User: Here are a cyclase from Rhodococcus oxybenzonivorans and a 63-residue minibinder.

Target: MRIPKIGDGNRAADNRCSKRQENTPTEEDTMFALHIENKVENYENWKTGFDTYNDFRRDNGVLAYRVSRHAHDPHLVYVDLDFATRDEAAAFIEHLDEIRRTPQSRAAVLSYQPPELRDVTDQRTLR

Starting design: MSEEVKKAVEILEQTEDSKEFKKAQRIVLDYIDEKKEALKGKLSKEDKEEILSLELKAAGNQL

Backbone model:
Amino acid sequence: MRIPKIGDGNRAADNRCSKRQENTPTEEDTMFALHIENKVENYENWKTGFDTYNDFRRDNGVLAYRVSRHAHDPHLVYVDLDFATRDEAAAFIEHLDEIRRTPQSRAAVLSYQPPELRDVTDQRTLR
Amino acid sequence: MSEEVKKAVEILEQTEDSKEFKKAQRIVLDYIDEKKEALKGKLSKEDKEEILSLELKAAGNQL
């Protein structure tokens, strides 16, 4: 009585890959991170739109991300994107630069901070 | 591309108003999703370039 079944039809390949590297980070060993700072009028409205771009982020090399908000100013939002390669992070910066040329982005930006590329030297989860 | 989507793209390129941008954004993002679904697995280079261009126009500061 041991005929294992594929838990679900079309997800088998993804499941197998994620289970084989128990002590290492996945193939998304982050080597580069991009730090982005936004000032937003309304966080919930911004976050709703942000969430619609997850497929775009994945397709453009983002391995994982964190969104945080300044503890004392709810309009200050920080996005940190993780990449495996410098080239992917640099290409994402070009997309961010192109967006900043739109009129809506210029009208909404009161103080510009360029996206900051960072070399990730260590990343750990301690739970 | 329908006239509704074409008008939404023009709004994304020109508006400084957040509410107008958000309405146009939804229209364009829905079109992108429909196009990806309809052409799943058969996106030409031109289709991919069009989709990227529209994604960037609709992104605002939400990328």
């Amino acid at each position: 009585m041991r005929i294992p079944k594929i838990g679900d039809g079309n997800r088998a390949a993804d499941n197998r890959c994620s289970k084989r590297q128990e002590n290492t980070p996945t193939e998304e060993d982050t080597m580069f991170a991009l730090h982005i700072e936004n000032k937003v009028e309304n966080y919930e409205n911004w976050k709703t739109g942000f969430d619609t771009y997850n497929d775009f982020r994945r397709d453009n090399g983002v391995l994982a991300y964190r969104v945080s908000r300044h503890a004392h100013d709810p309009h200050l939002v920080y996005v940190d994107l993780d990449f495996a390669t410098r080239d992917e992070a640099a290409a994402f910066i070009e997309h961010l630069d192109e967006i900043r040329r739109t009129p809506q982005s210029r009208a909404a930006v009161l103080s510009y901070q360029p996206p900051e590329l960072r070399d990730v030297t260590d990343q750990r989860t301690l739970r | 591309m329908s006239e509704e989507v074409k008008k939404a793209v023009e709004i994304l390129e020109q508006t400084e108003d957040s509410k107008e941008f958000k309405k146009a954004q939804r229209i364009v993002l829905d079109y992108i999703d429909e196009k990806k679904e309809a052409l799943k697995g058969k996106l030409s280079k031109e289709d991919k370039e069009e989709i990227l261009s529209l994604e960037l126009k609709a992104a605002g500061n939400q990328l």

How does the binder sit?

Expert: Every structure and binding effect here is computed, not measured. The binder's third helix and tail lie against a largely hydrophobic target surface around Tyr53, Phe56, His95 and Ile99, with the last residue, Leu63, also reaching target Phe92 and Leu96. From the second helix, Leu29 meets target Tyr53 and Phe21 meets target Gln104. Each candidate is compared with the template, the best design so far.

User: Assume p.Gln62Ala is introduced. Is binding predicted to drop?

Expert: No, it is predicted to rise. In the binder's tail, Gln62 lies against target Trp46 and Gly49 and hydrogen-bonds to the Trp46 backbone. Alanine rests on target Tyr53 instead, keeping the backbone bond to target Arg57. Although the neighbouring binder residues lose hydrogen bonds, a small side chain may seat the tail better. This becomes the template.

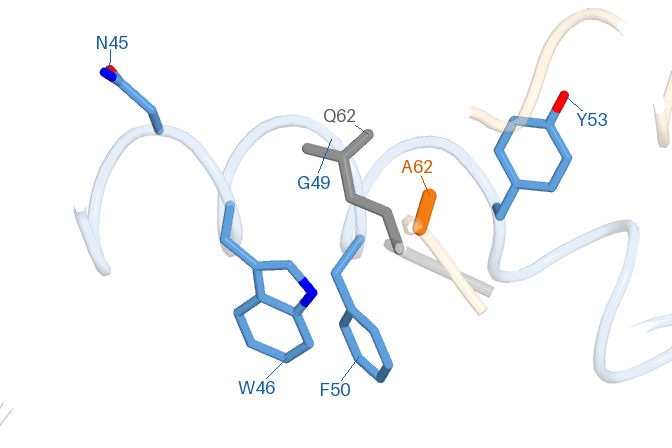
The p.Gln62Ala change near target Trp46, Gly49 and Tyr53, with the old side chain gray, the new one orange and target residues blue. Here and below, any dashes link polar atoms that lie close in one sampled model; the text counts only contacts that most of the models share.

User: Is the binder predicted to bind better with p.Gly60Ala?

Expert: No, worse. Gly60, in the tail, only grazes target Ile99 and Ser105. Alanine adds a backbone hydrogen bond to Ser105, but binder Leu29 and Ala62 both lose contact with target Tyr53. Glycine's flexibility may let the tail turn without disturbing that packing, so it stays.

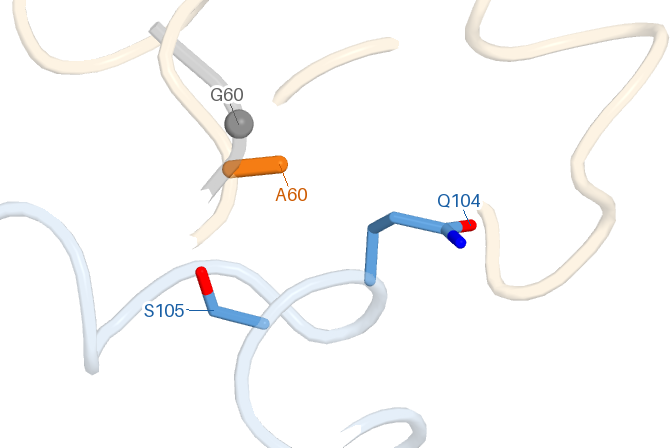
The p.Gly60Ala change beside target Gln104 and Ser105.

User: Compared with the template, does p.Leu52Phe improve predicted binding?

Expert: No, it declines. Both side chains reach from the third helix to target Phe56 and His95, but with phenylalanine, binder Ala62 comes off target Tyr53. The rigid ring may fit less comfortably, and Leu52 is kept.

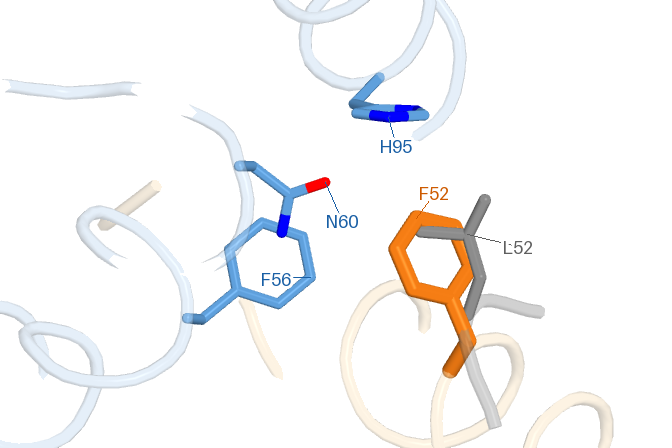
The p.Leu52Phe change with target Phe56, Asn60 and His95.

User: Say what p.Leu29Ala does to the modelled interaction.

Expert: It loosens it. Leu29 covers target Tyr53, whereas alanine merely brushes target Met1 and Ile3. Binder Glu16 and Asn61 also lose contacts, though Thr15 gains a hydrogen bond. The aromatic ring probably benefits from the longer hydrophobic partner, so leucine remains.

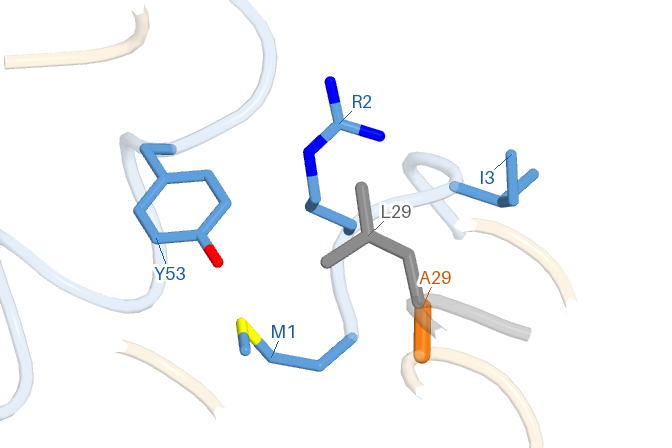
The p.Leu29Ala change with target Met1, Ile3 and Tyr53.

User: Suppose p.Leu63Met is introduced. Is binding predicted to drop?

Expert: No, it is predicted to rise. Methionine keeps leucine's contacts with target Tyr53, Phe56, Leu96 and Ile99, gives up Phe92 and His95, and gains a backbone hydrogen bond to target Asn38. Binder Ala62 shifts from target Tyr53 and Arg57 toward Gly49. A flexible, unbranched side chain may settle more easily into this hydrophobic pocket. Met63 joins Ala62 in the template.

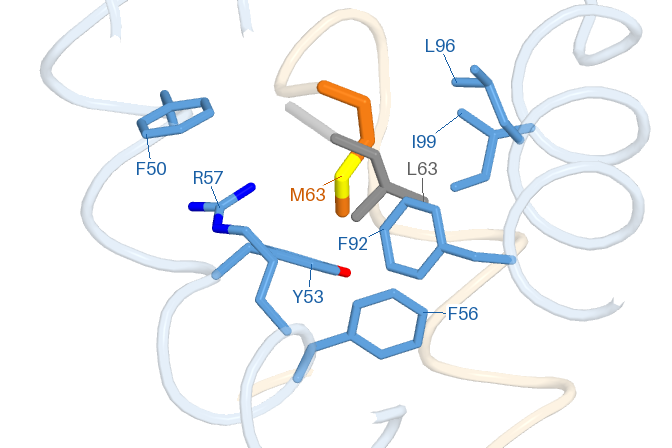
The p.Leu63Met change among target Tyr53, Phe56, Phe92, Leu96 and Ile99.

User: Does p.Lys22Ser give better predicted binding?

Expert: No, about the same. Neither residue at this second-helix position makes lasting contact with the target, which probably explains the indifference. The template keeps lysine.

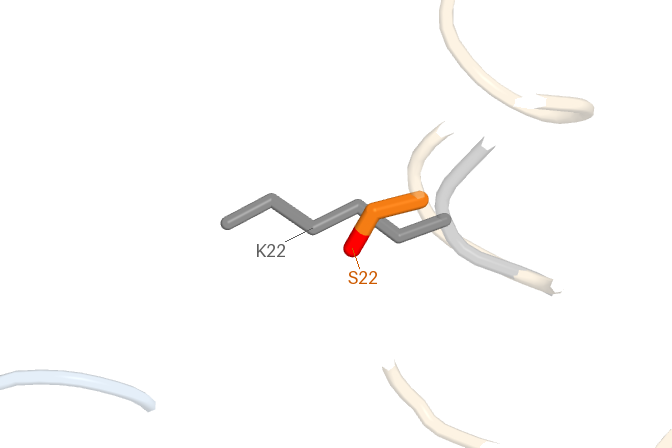
The p.Lys22Ser change, with no target residue close enough to draw.

User: Against the template, is p.Thr15Gln expected to improve binding?

Expert: No, predicted binding declines sharply. Thr15, in the loop after the first helix, forms a backbone hydrogen bond with target Gln104. With glutamine, the binder cannot be placed reliably, so there are no new contacts to interpret. Threonine may help shape the loop, and it is retained.

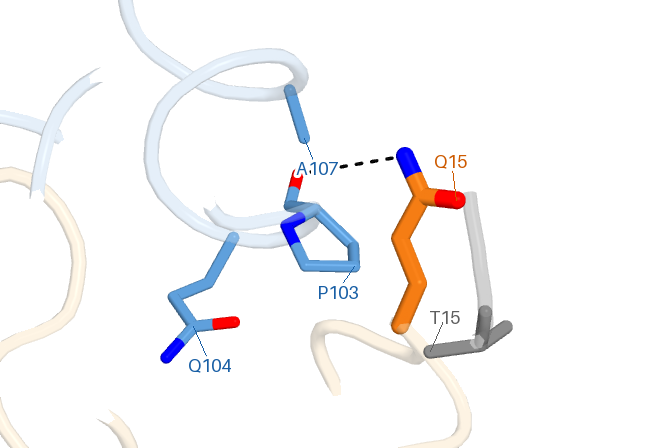
The p.Thr15Gln change near target Pro103, Gln104 and Ala107.

User: What does p.Glu13Asp do to the predicted interaction?

Expert: Nothing notable; it holds. Either acid, on the first helix, only skims target Pro103. Binder Ala62 recovers its backbone bond to target Arg57 without evident benefit, and the template stands.

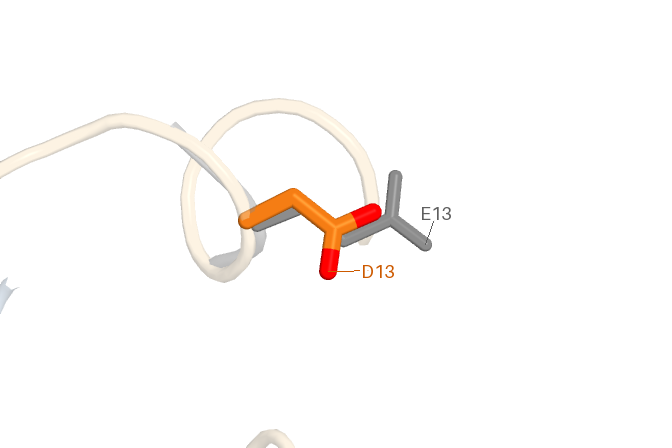
The p.Glu13Asp change, with no target residue near enough to show.

User: Assume p.Lys36Arg is introduced. Is binding predicted to fall?

Expert: No, it is predicted to stay level. Lys36, on the second helix, forms a salt bridge with target Asp59, and arginine does likewise. The tail picks up contacts with target Tyr53, Arg57 and Val109, to no clear advantage. Either positive side chain seems to serve, and lysine stays.

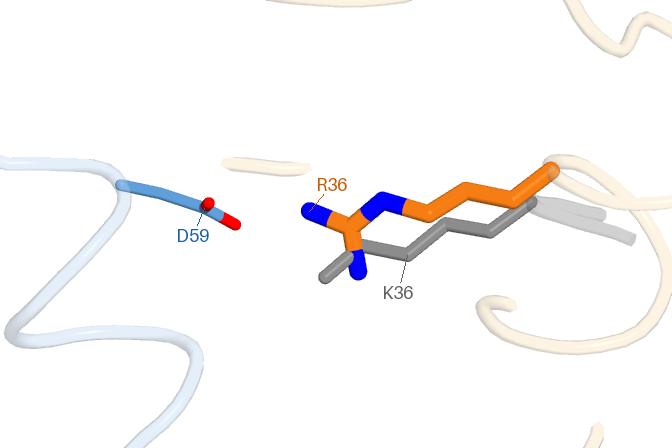
The p.Lys36Arg change opposite target Asp59.

User: Is the binder expected to bind better with p.Glu55Phe?

Expert: No, far worse. Glu55, on the third helix, lies against target Phe56 while its backbone hydrogen-bonds to target Tyr53. Phenylalanine leaves no trustworthy bound arrangement. A bulky ring might crowd those aromatic residues, though that is only an inference. Glutamate remains.

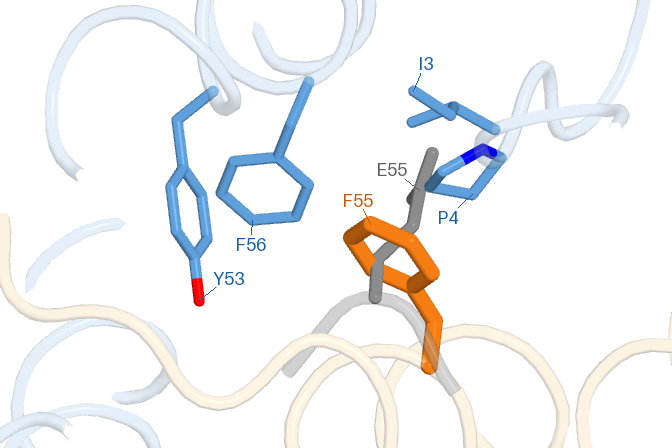
The p.Glu55Phe change with target Ile3, Pro4, Tyr53 and Phe56.

User: Relative to the template, does p.Leu12Ala improve predicted binding?

Expert: Yes, it improves. Leu12, on the first helix, hardly reaches target Pro103, and alanine has no persistent contact, so local contacts do not explain the gain. Elsewhere, binder Thr15 gains a bond to target Gln104, Asn61 trades its bond with target Trp46 for one with Asn45, and Ala62 returns to target Tyr53. Binder Glu16 leaves target Pro103 and Ala107. The effect may be an indirect reseating. Ala12 enters the template.

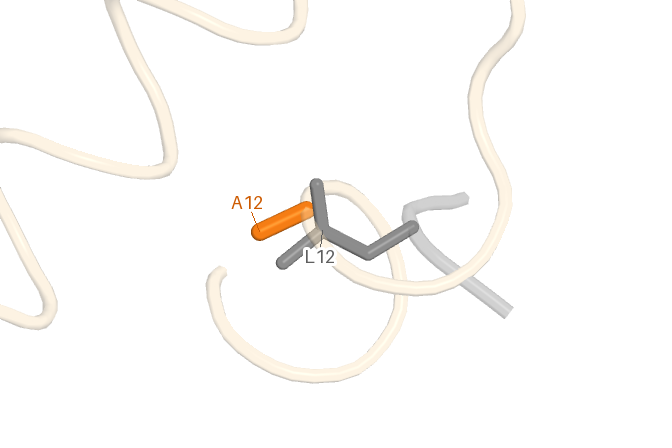
The p.Leu12Ala change, with no target residue within drawing range.

User: Say what p.Asn61Arg does to the modelled interaction.

Expert: It loosens it greatly. Asn61, in the tail, hydrogen-bonds to the backbone of target Asn45 and rests against target Ala108. With arginine, no dependable placement emerges. A long, charged side chain may be unable to replace that short-range polar contact. Asparagine is kept.

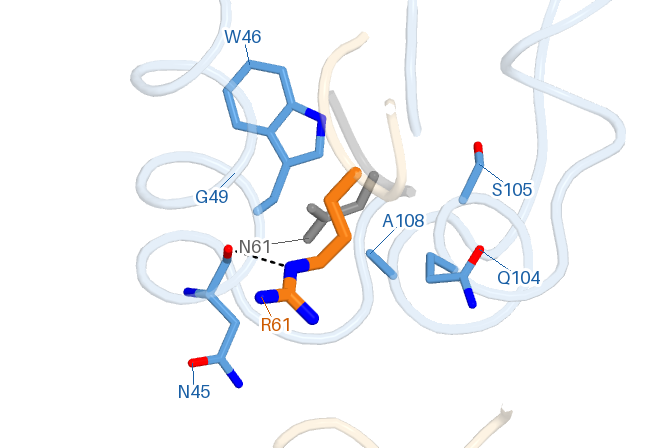
The p.Asn61Arg change near target Asn45, Trp46 and Ala108.

User: Suppose p.Glu13Lys is introduced. Is binding predicted to drop?

Expert: No, it is predicted to stay level. Lysine grazes target Pro103 just as glutamate does, and binder Leu52 loses contact with target Phe56 at no apparent cost. Since aspartate is also neutral, charge seems to matter little at this position. The template is unchanged.

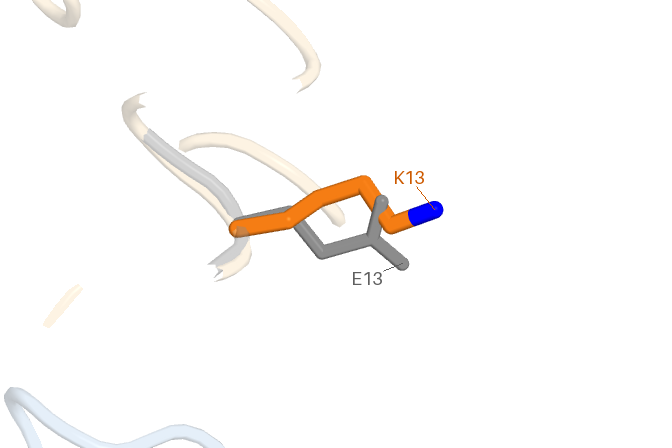
The p.Glu13Lys change, with no target residue close enough to appear.

User: Does p.Gln14Gly make for better predicted binding?

Expert: No, about the same. At the end of the first helix, both residues make only glancing contact with target Pro103. Binder Met63 gains contact with target Phe56, but the glutamine side chain appears to contribute little either way. This is not carried forward.

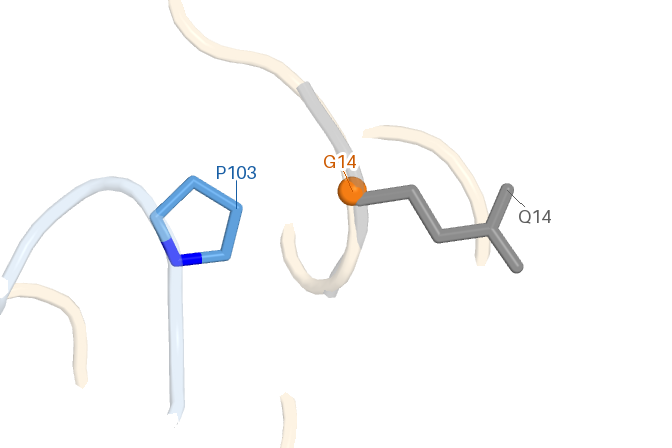
The p.Gln14Gly change beside target Pro103.

User: Compared with the template, is binding expected to improve with p.Leu52Pro?

Expert: No, it is predicted to decline steeply. Leucine sits against target Phe56 and His95, while the proline candidate has no credible docked position. Proline lacks the backbone NH a helix needs and may distort the third helix. With phenylalanine also worse, both shape and helix compatibility seem to matter. Leucine stays.

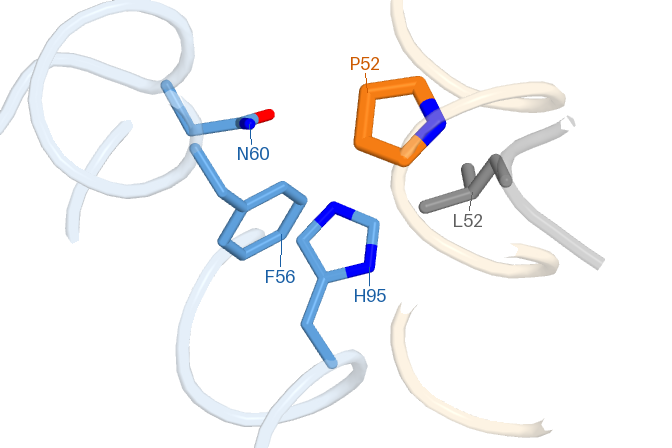
The p.Leu52Pro change facing target Phe56, Asn60 and His95.

User: What does p.Ala62Ser do to the predicted interaction?

Expert: Nothing notable; it holds. Serine preserves alanine's contact with target Tyr53 and backbone bond to target Arg57, while binder Met63 adds contact with target Tyr53 and Phe56. Given the glutamine result, small size seems more important here than polarity. The template keeps alanine.

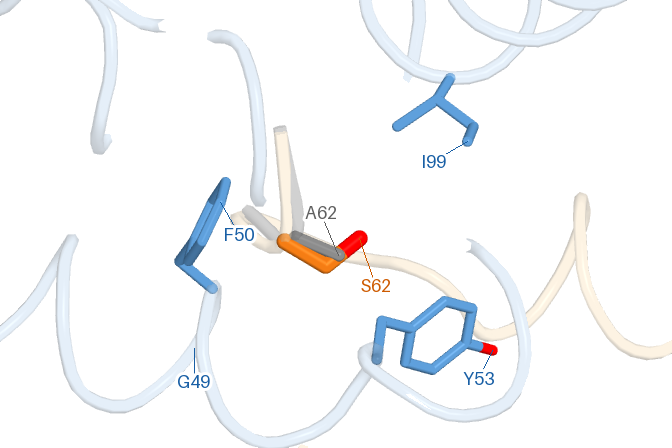
The p.Ala62Ser change with target Gly49, Phe50, Tyr53 and Ile99.

User: Which design comes out best overall?

Expert: The one carrying p.Gln62Ala, p.Leu63Met and p.Leu12Ala. It is predicted to bind far better than the starting design, and its interface is modelled with confidence.

Final design: MSEEVKKAVEIAEQTEDSKEFKKAQRIVLDYIDEKKEALKGKLSKEDKEEILSLELKAAGNAM

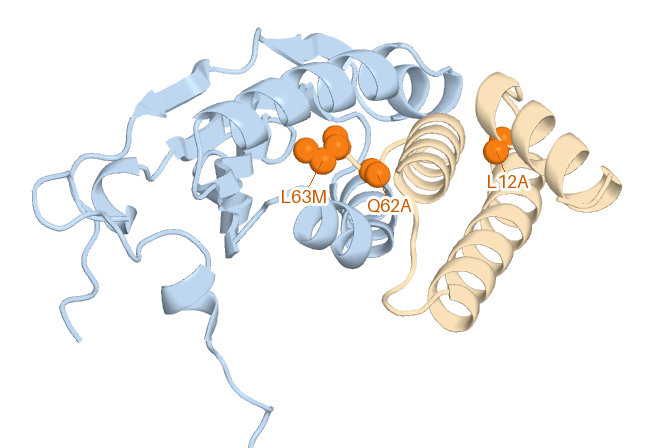
The final complex, with the target pale blue, the binder pale orange and side chains that differ from the start as orange spheres.

User: What does this target want from a binder?

Expert: The predictions favor hydrophobic cover over target Tyr53, Phe56, His95 and Ile99. Binder Leu29 and Leu52 supply it, together with Leu56 and Ala59, which no candidate tests. Target Tyr53 also hydrogen-bonds to the binder backbone at positions 55, 58 and 59.

In the binder's tail, they favor glycine at 60, asparagine at 61, a small residue at 62, and methionine at 63, reaching target Phe92, Leu96 and Ile99. Elsewhere in the binder, they favor Thr15 beside target Gln104, Glu55 against target Phe56, and alanine over leucine at 12. Lysine or arginine at 36 pairs with target Asp59, and positions 13, 14 and 22 tolerate the changes tried.

They argue against trimming binder Leu29, enlarging Gly60, or putting phenylalanine at 52, and most strongly against glutamine at 15, proline at 52, phenylalanine at 55 and arginine at 61.